# Side-chain changes in an antibody Fv modelled against a TrkA RCK domain

The target is the RCK C-terminal domain of a homolog of the potassium uptake protein TrkA, from Methanothermobacter thermautotrophicus.

Target sequence: ADLIVLGHGDAEILDMEIRSSKVVGKRVGDVSPTDKYIIVAIYNNGDLIIPQPDMVLERGTKVSVLVKTDAVKEATRRFTG

The site combines hydrophobic strand residues, including I38, V40 and L66, with loops carrying H8, D10, P33, D35 and P53.

Starting Fv: VH: QVQLVQSGAEVKKPGSSVKVSCKASGYTFTDYYIHWVRQAPGQGLEWIGYINPGNGNTEYNQKFKDKATITADESTNTAYMELSSLRSEDTAVYYCARGHFWLGYWGQGTLVTVSS VL: DIQMTQSPSTLSASVGDRVTITCSASSSVINVHWYQQKPGKAPKLLIYTTMYLQSGVPARFSGSGSGTEFTLTISSLQPDDFATYYCHQALILPYTFGQGTKVEVK

This is the structural model for those sequences.
């Protein structure tokens, strides 16, 4: 996962590939936004797609997630396993 | 069921200090930050800082770095903010609030009045 | 520091009016959050992440925007909605609030 630190280091954009059985098959709106992480982009064949609540997260989907720095480990576990 | 209950109003003299408490219940205390926000009479909201009770990390608005000290006690599920070297300009209602990206739950506020 | 500027600062309105409050950020903040505050009470979260209603918030409230420009709309103002509203960014330290918009009886 790639990391971009925002501001003075308390929020980050983290690029991840969906692999966790906890989120595969769920709708975007059922997993985001939360107070700790927010899916801000979904990529399909390199094309940026603005997340819609009814989109289904499939295994291998690439996403960008805005996350508070102290929650990076939690978000990584949630989305990648 | 999430509740943040703050200590009562304080009247203080210039030059003294005050410690405001914020007792959390209804959730796992170490899972969320506790923020402090002040509101001077007739004024808007001003963010002071936060603490991550899980690891003790704090962040402060630089404006308040030498004024406020934020701590947490995991054994009592309580966050604290101490204000030092009080001046009349420190008169305000001080709120604690729980959250990360947004402040979903707020304490009732604590009025601190600084007067001679 | 990111300056959050609300417009208008004060708004006089009648029950049933459509009310729109704007929040302009000095730099891109991705999302804003909106709070309602009544005199003597703590602020209450209304809208998180620009457009999502907190549990228990009536559907007449909505939010929109992106980048630096955001709005809060009350589609048909009710007596319970006379209050002060604040926008908030918590992306870039220090976190900042707008100066507030007081919605008062016309």
């Amino acid at each position: 996962a790639d990391l971009i630190v925002l501001g003075h280091g308390d929020a980050e954009i983290l690029d991840m590939e969906i692999r966790s059985s906890k989120v595969v098959g769920k709708r975007v709106g059922d997993v985001s936004p939360t107070d700790k992480y927010i899916i801000v982009a979904i990529y399909n064949n390199g094309d940026l797609i603005i997340p819609q609540p009814d989109m289904v997260l499939e295994r291998g989907t690439k996403v960008s997630v805005l996350v508070k720095t102290d929650a990076v480990k939690e978000a990584t576990r949630r989305f990648t396993g | 069921q999430v509740q943040l209950v703050q200590s009562g109003a304080e009247v203080k003299k210039p030059g003294s200090s005050v410690k405001v408490s914020c007792k959390a219940s209804g959730y796992t205390f170490t899972d969320y930050y506790i923020h402090w926000v002040r509101q001077a009479p007739g004024q808007g909201l001003e963010w002071i800082g936060y603490i991550n009770p899980g690891n003790g990390n704090t962040e402060y608005n630089q404006k308040f770095k030498d004024k406020a000290t934020i701590t947490a006690d995991e054994s009592t599920n309580t966050a604290y903010m101490e204000l030092s070297s009080l001046r009349s300009e420190d008169t305000a209602v001080y709120y604690c609030a729980r959250g990360h990206f947004w402040l979903g739950y707020w304490g009732q506020g604590t009025l601190v009045t600084v007067s001679s | 520091d990111i300056q959050m500027t609300q417009s208008p600062s004060t708004l006089s309105a009648s029950v049933g009016d459509r009310v729109t409050i704007t929040c302009s950020a000095s730099s891109s903040v991705i999302n804003v959050h909106w709070y309602q505050q009544k005199p003597g009470k703590a602020p209450k979260l209304l809208i998180y992440t620009t457009m999502y209603l907190q549990s228990g918030v009536p559907a007449r409230f909505s939010g929109s925007g992106s980048g630096t420009e955001f709005t809060l709309t009350i589609s048909s103002l009710q007596p319970d909605d006379f209050a002060t509203y604040y926008c908030h960014q918590a992306l870039i330290l220090p976190y900042t609030f707008g100066q507030g918009t007081k919605v008062e009886v016309k």

H: and L: mark the binder's heavy and light chains, and unprefixed residues belong to the target. Numbering is sequential along each chain. Each candidate is made from, and compared with, the best design so far, called the template. All structures and binding effects are computed estimates, not measurements.

## 1. H:N55Q + L:T49V + L:Y95S

H:N55 grazes D70, L:T49 packs against P33 and I38, and L:Y95 hydrogen-bonds to D10 and K68. This candidate is predicted to be a weaker binder than the template. H:Q55 and L:V49 keep their predecessors' contacts, but L:S95 loses hold of the target, and H:F101 loses its backbone hydrogen bonds to D35. Removing the tyrosine is a plausible cause, though it is not isolated.

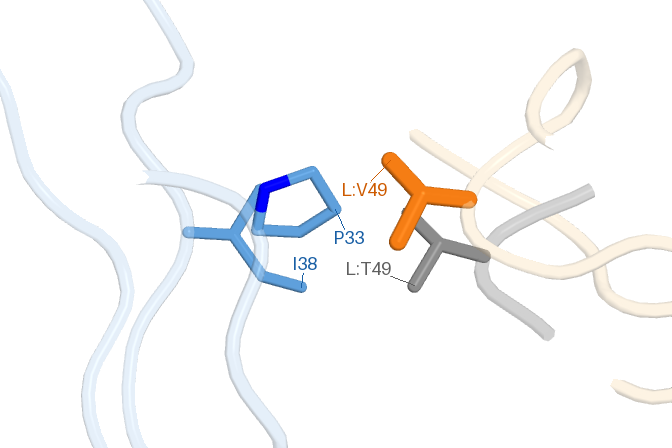
L:T49V beside P33 and I38, with the old side chain gray, the new one orange and target residues blue. Each close-up shows one of several predicted models, with close polar atoms joined by dashes; some don't hold up in repeat predictions, and the text doesn't count them.

## 2. L:L93P

L:L93, in CDR-L3, rests against H8 and D10. The change leaves predicted affinity about as it is, and the template stands. Proline touches the same residues, so its ring apparently substitutes adequately for leucine.

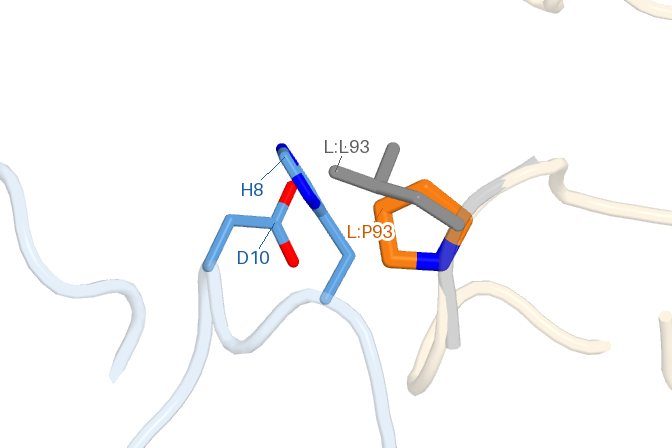
L:L93P with H8 and D10.

## 3. H:Y33W

H:Y33, in CDR-H1, packs against D70 and hydrogen-bonds to it. Modelling the change suggests better binding, and this candidate becomes the template. The pose shifts: H:W33 lies against H8 and D10, H:Y50 gains packing on D10, and H:Y32 forms a hydrogen bond to D35. The broad indole may suit the H8–D10 loop well enough to outweigh the lost bonds, including those to D70.

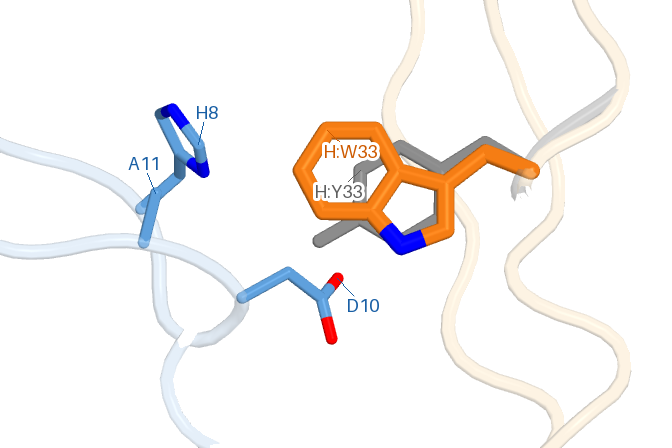
H:Y33W with H8, D10 and A11, the old binder overlaid on the new pose.

## 4. L:Y52I

L:Y52, in CDR-L2, contacts P33 and P53. Next to the template, the variant is predicted to bind worse. Isoleucine retains only P53, the pose moves, and H:Y32 loses D35. Aromatic faces pack well on proline rings, and a shorter, branched side chain probably cannot span both.

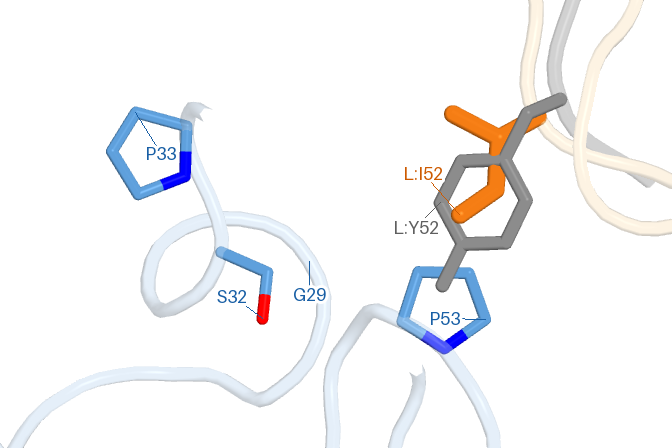
L:Y52I with G29, S32, P33 and P53.

## 5. H:F101I

H:F101, in CDR-H3, sits among A11, I38, L66, V67 and K68. The isoleucine variant is predicted to be a far weaker binder. In a shifted pose, H:I101 contacts D35, K36 and Y37 and keeps I38 and K68, but leaves A11, L66 and V67. Its new backbone hydrogen bonds to D35 apparently cannot make up for a poorly filled hydrophobic pocket.

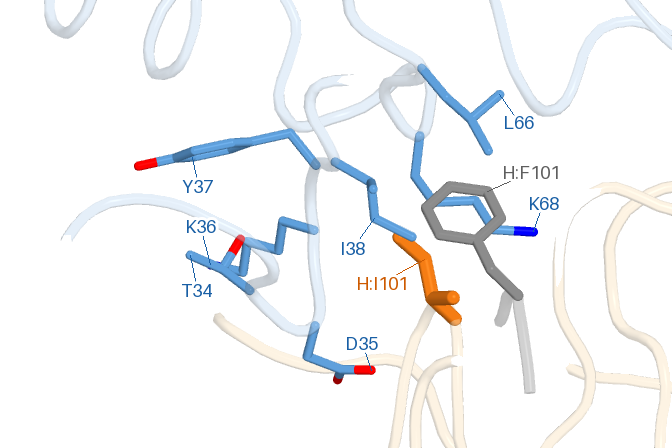
H:F101I with T34, D35, K36, Y37, I38, L66 and K68.

## 6. H:H100D + L:N31V + L:Y52H

H:H100 hydrogen-bonds to the D35 backbone and packs against K68, L:N31 brushes I38 and V40, and L:Y52 spans P33 and P53. Together the changes sharply weaken predicted affinity. H:D100 keeps K68 but loses the hydrogen bond, L:V31 makes no stable contact, and L:H52 reaches only P33. A carboxylate near D35 may be unfavorable, but the individual effects cannot be separated.

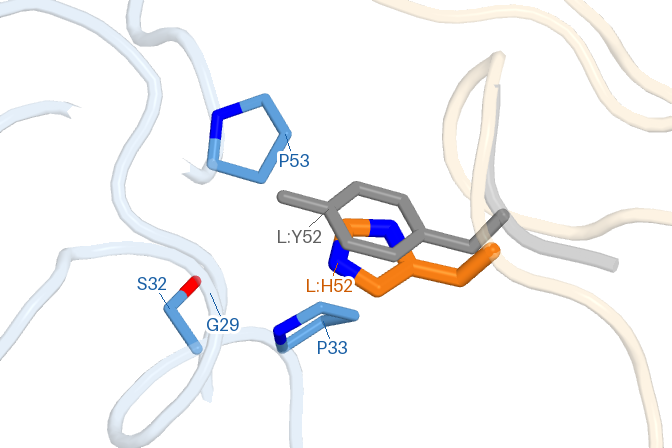
L:Y52H with G29, S32, P33 and P53.

## 7. L:Y48G

The framework residue L:Y48 lies against P33. The calculation suggests poorer binding with glycine. The contact disappears, the pose shifts, and H:Y32 again loses D35. The tyrosine ring probably helps seat the Fv on the P33 loop.

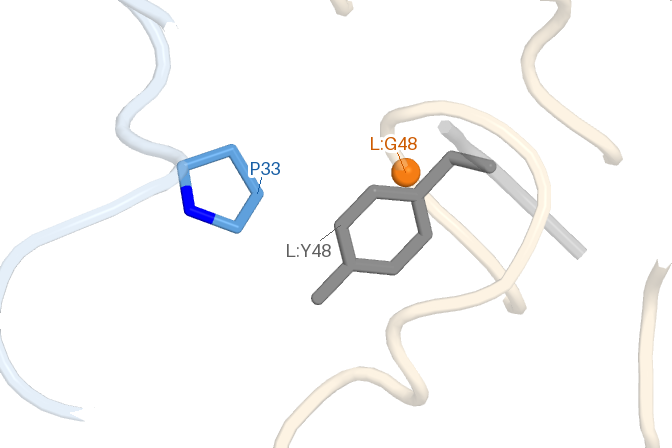
L:Y48G with P33.

## 8. L:M51F

L:M51, in CDR-L2, touches P53. Relative to the template, the variant is predicted to bind better, and it is carried forward. Phenylalanine keeps P53 and adds Q52, probably because a flat, rigid ring covers this loop more fully than a flexible methionine.

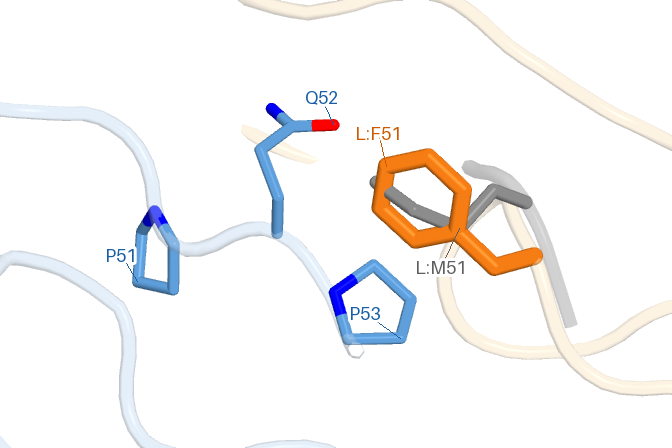
L:M51F with P51, Q52 and P53.

## 9. H:D31G + H:F101W + L:I92N

The H:D31 backbone hydrogen-bonds to K68, H:F101 occupies its pocket, and L:I92 lightly touches V5 and L6. The combination is predicted to be a much weaker binder. H:G31 loses contact, whereas H:W101 keeps the pocket and bonds to the T34 and D35 backbone, and L:N92 bonds to the G7 backbone. Elsewhere, H:Y32 loses its bond to D35, and H:W33 and H:N52 lose contacts with D10. The bulkier ring may displace neighboring loops, but no single change can be blamed.

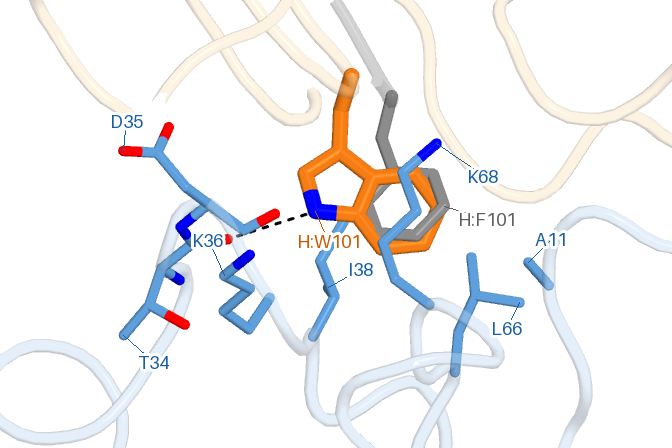
H:F101W with A11, T34, D35, K36, I38, L66 and K68.

## 10. L:N31L

L:N31, in CDR-L1, makes marginal contact with I38. Predicted affinity is essentially unchanged with leucine, so the template is kept. L:L31 does pack against I38, but this added hydrophobic contact seems to contribute little.

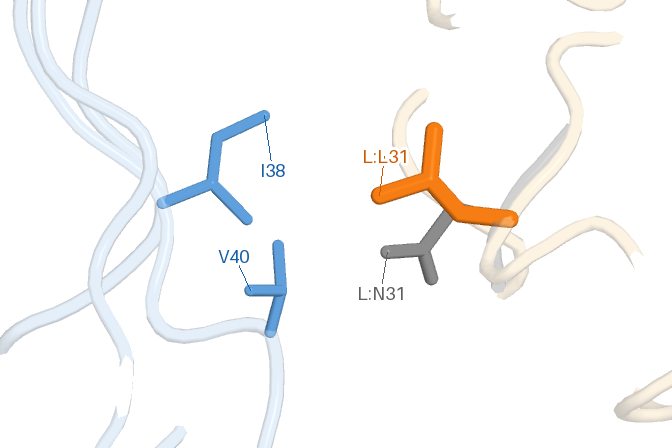
L:N31L with I38 and V40.

## 11. L:V29L

L:V29, in CDR-L1, has no persistent contact with the target. Modelling points to poorer binding after the change. Leucine makes no stable contact either, while L:T49 loses I38 and the framework residue L:S66 loses I50. The effect is presumably indirect, perhaps through altered packing beneath the loop.

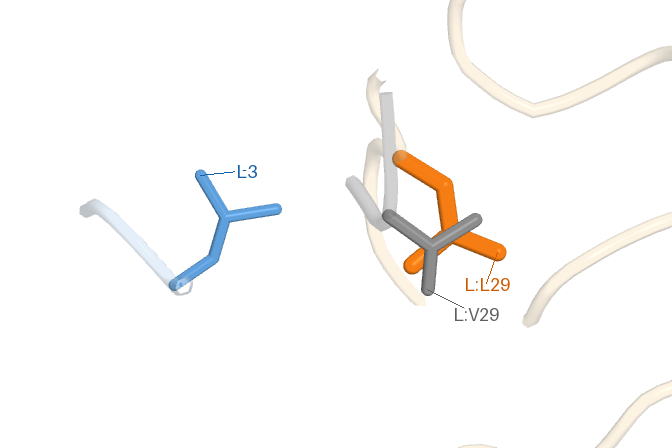
L:V29L with target residue L3.

## 12. H:Y50W

H:Y50, in CDR-H2, hydrogen-bonds to H8 and D10 and packs against D10. The variant is expected to bind worse than the template. Tryptophan preserves the packing but neither hydrogen bond, and L:T49 loses I38. The tyrosine hydroxyl probably matters more here than ring size.

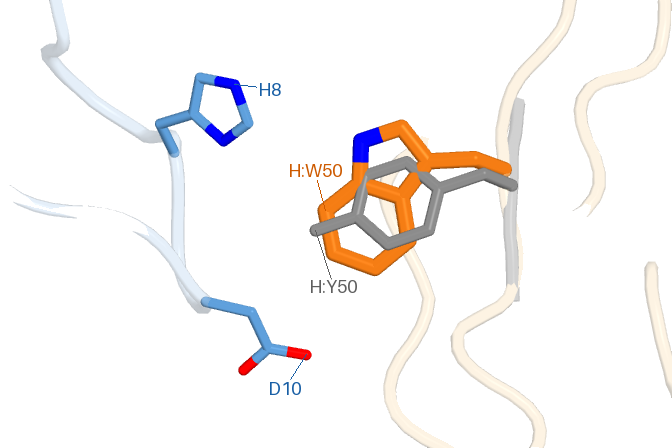
H:Y50W with H8 and D10.

## 13. H:G104A + L:I30L + L:V32L

L:I30 packs against V40, while H:G104 and L:V32 have no steady target contact. This candidate is predicted to be a stronger binder and becomes the template. L:L30 reaches I4 as well as V40, and L:L91 gains L66. H:A104 and L:L32 remain out of contact. Wider hydrophobic packing could explain the gain, as could better internal support for the loops, so the credit belongs to the set.

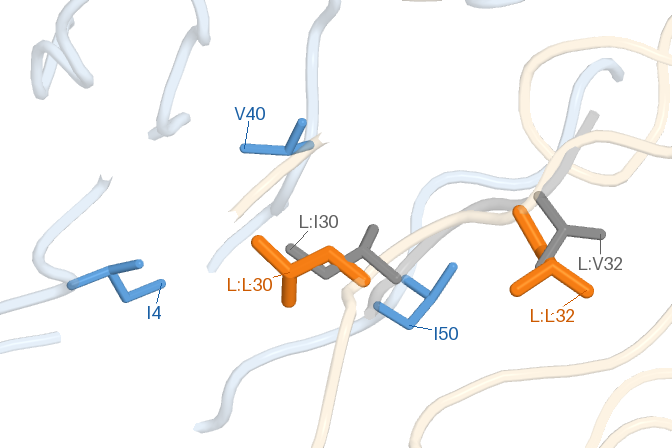
L:I30L and L:V32L with I4, V40 and I50.

## 14. L:F51W

L:F51 covers Q52 and P53. Tryptophan lowers predicted affinity. It touches the same residues, but L:T49 loses I38 and L:L91 loses L6 and L66. Despite new contacts with L3 and D10 elsewhere, the larger ring may ease the light chain away from the hydrophobic strands.

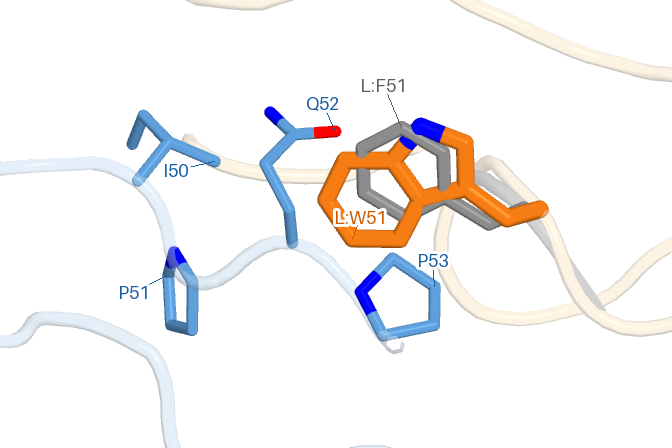
L:F51W with I50, P51, Q52 and P53.

## 15. H:F101L

H:F101 still packs against A11, I38, L66, V67 and K68. The calculation suggests far poorer binding with leucine. No reliable pose emerges, so new contacts cannot be assigned. Together with H:F101I, this implies that hydrophobicity alone is insufficient and that the pocket favors the shape of a phenyl ring.

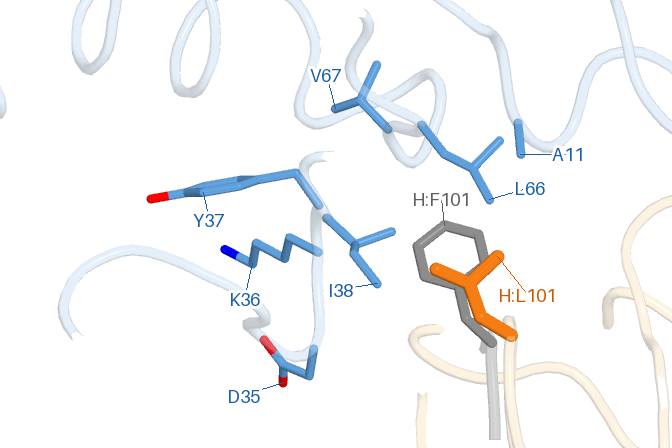
H:F101L with A11, D35, K36, Y37, I38, L66 and V67.

## Final design

The best design is candidate 13, which carries H:Y33W + H:G104A + L:I30L + L:V32L + L:M51F. It is predicted to bind far better than the starting Fv, and its interface is modelled with confidence.

Final Fv: VH: QVQLVQSGAEVKKPGSSVKVSCKASGYTFTDYWIHWVRQAPGQGLEWIGYINPGNGNTEYNQKFKDKATITADESTNTAYMELSSLRSEDTAVYYCARGHFWLAYWGQGTLVTVSS VL: DIQMTQSPSTLSASVGDRVTITCSASSSVLNLHWYQQKPGKAPKLLIYTTFYLQSGVPARFSGSGSGTEFTLTISSLQPDDFATYYCHQALILPYTFGQGTKVEVK

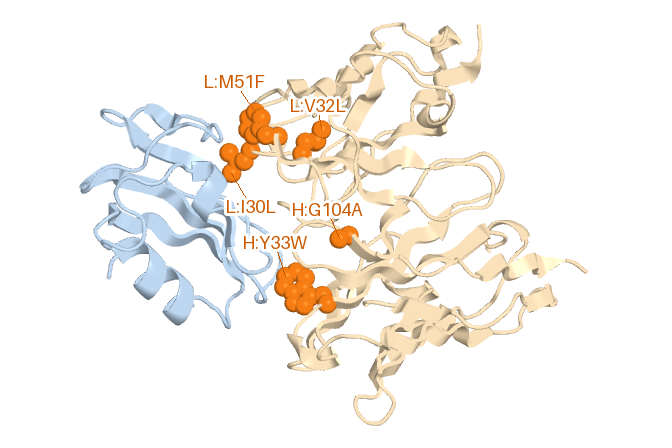
The final complex, with the target pale blue, the binder pale orange and side chains that differ from the start as orange spheres.

## What the predictions favor

The predictions favor aromatic side chains matched to each patch. Phenylalanine at H:101 fills the pocket formed by A11, I38, L66, V67 and K68. The H8–D10 loop favors tryptophan at H:33 for packing and tyrosine at H:50 for hydrogen bonding. The surface around P33 and P53 favors tyrosines at L:48 and L:52 and phenylalanine at L:51. Leucine at L:30 covers I4 and V40, although its benefit appears only in combination with H:G104A + L:V32L. L:N31L and L:L93P are tolerated without gain.

Changes to avoid are aliphatic replacements at H:101 or L:52, removal of the L:48 ring, tryptophan at H:50 or L:51, and leucine at L:29. Extra bulk or new hydrogen bonds do not reliably improve predicted binding, particularly when contacts elsewhere are lost.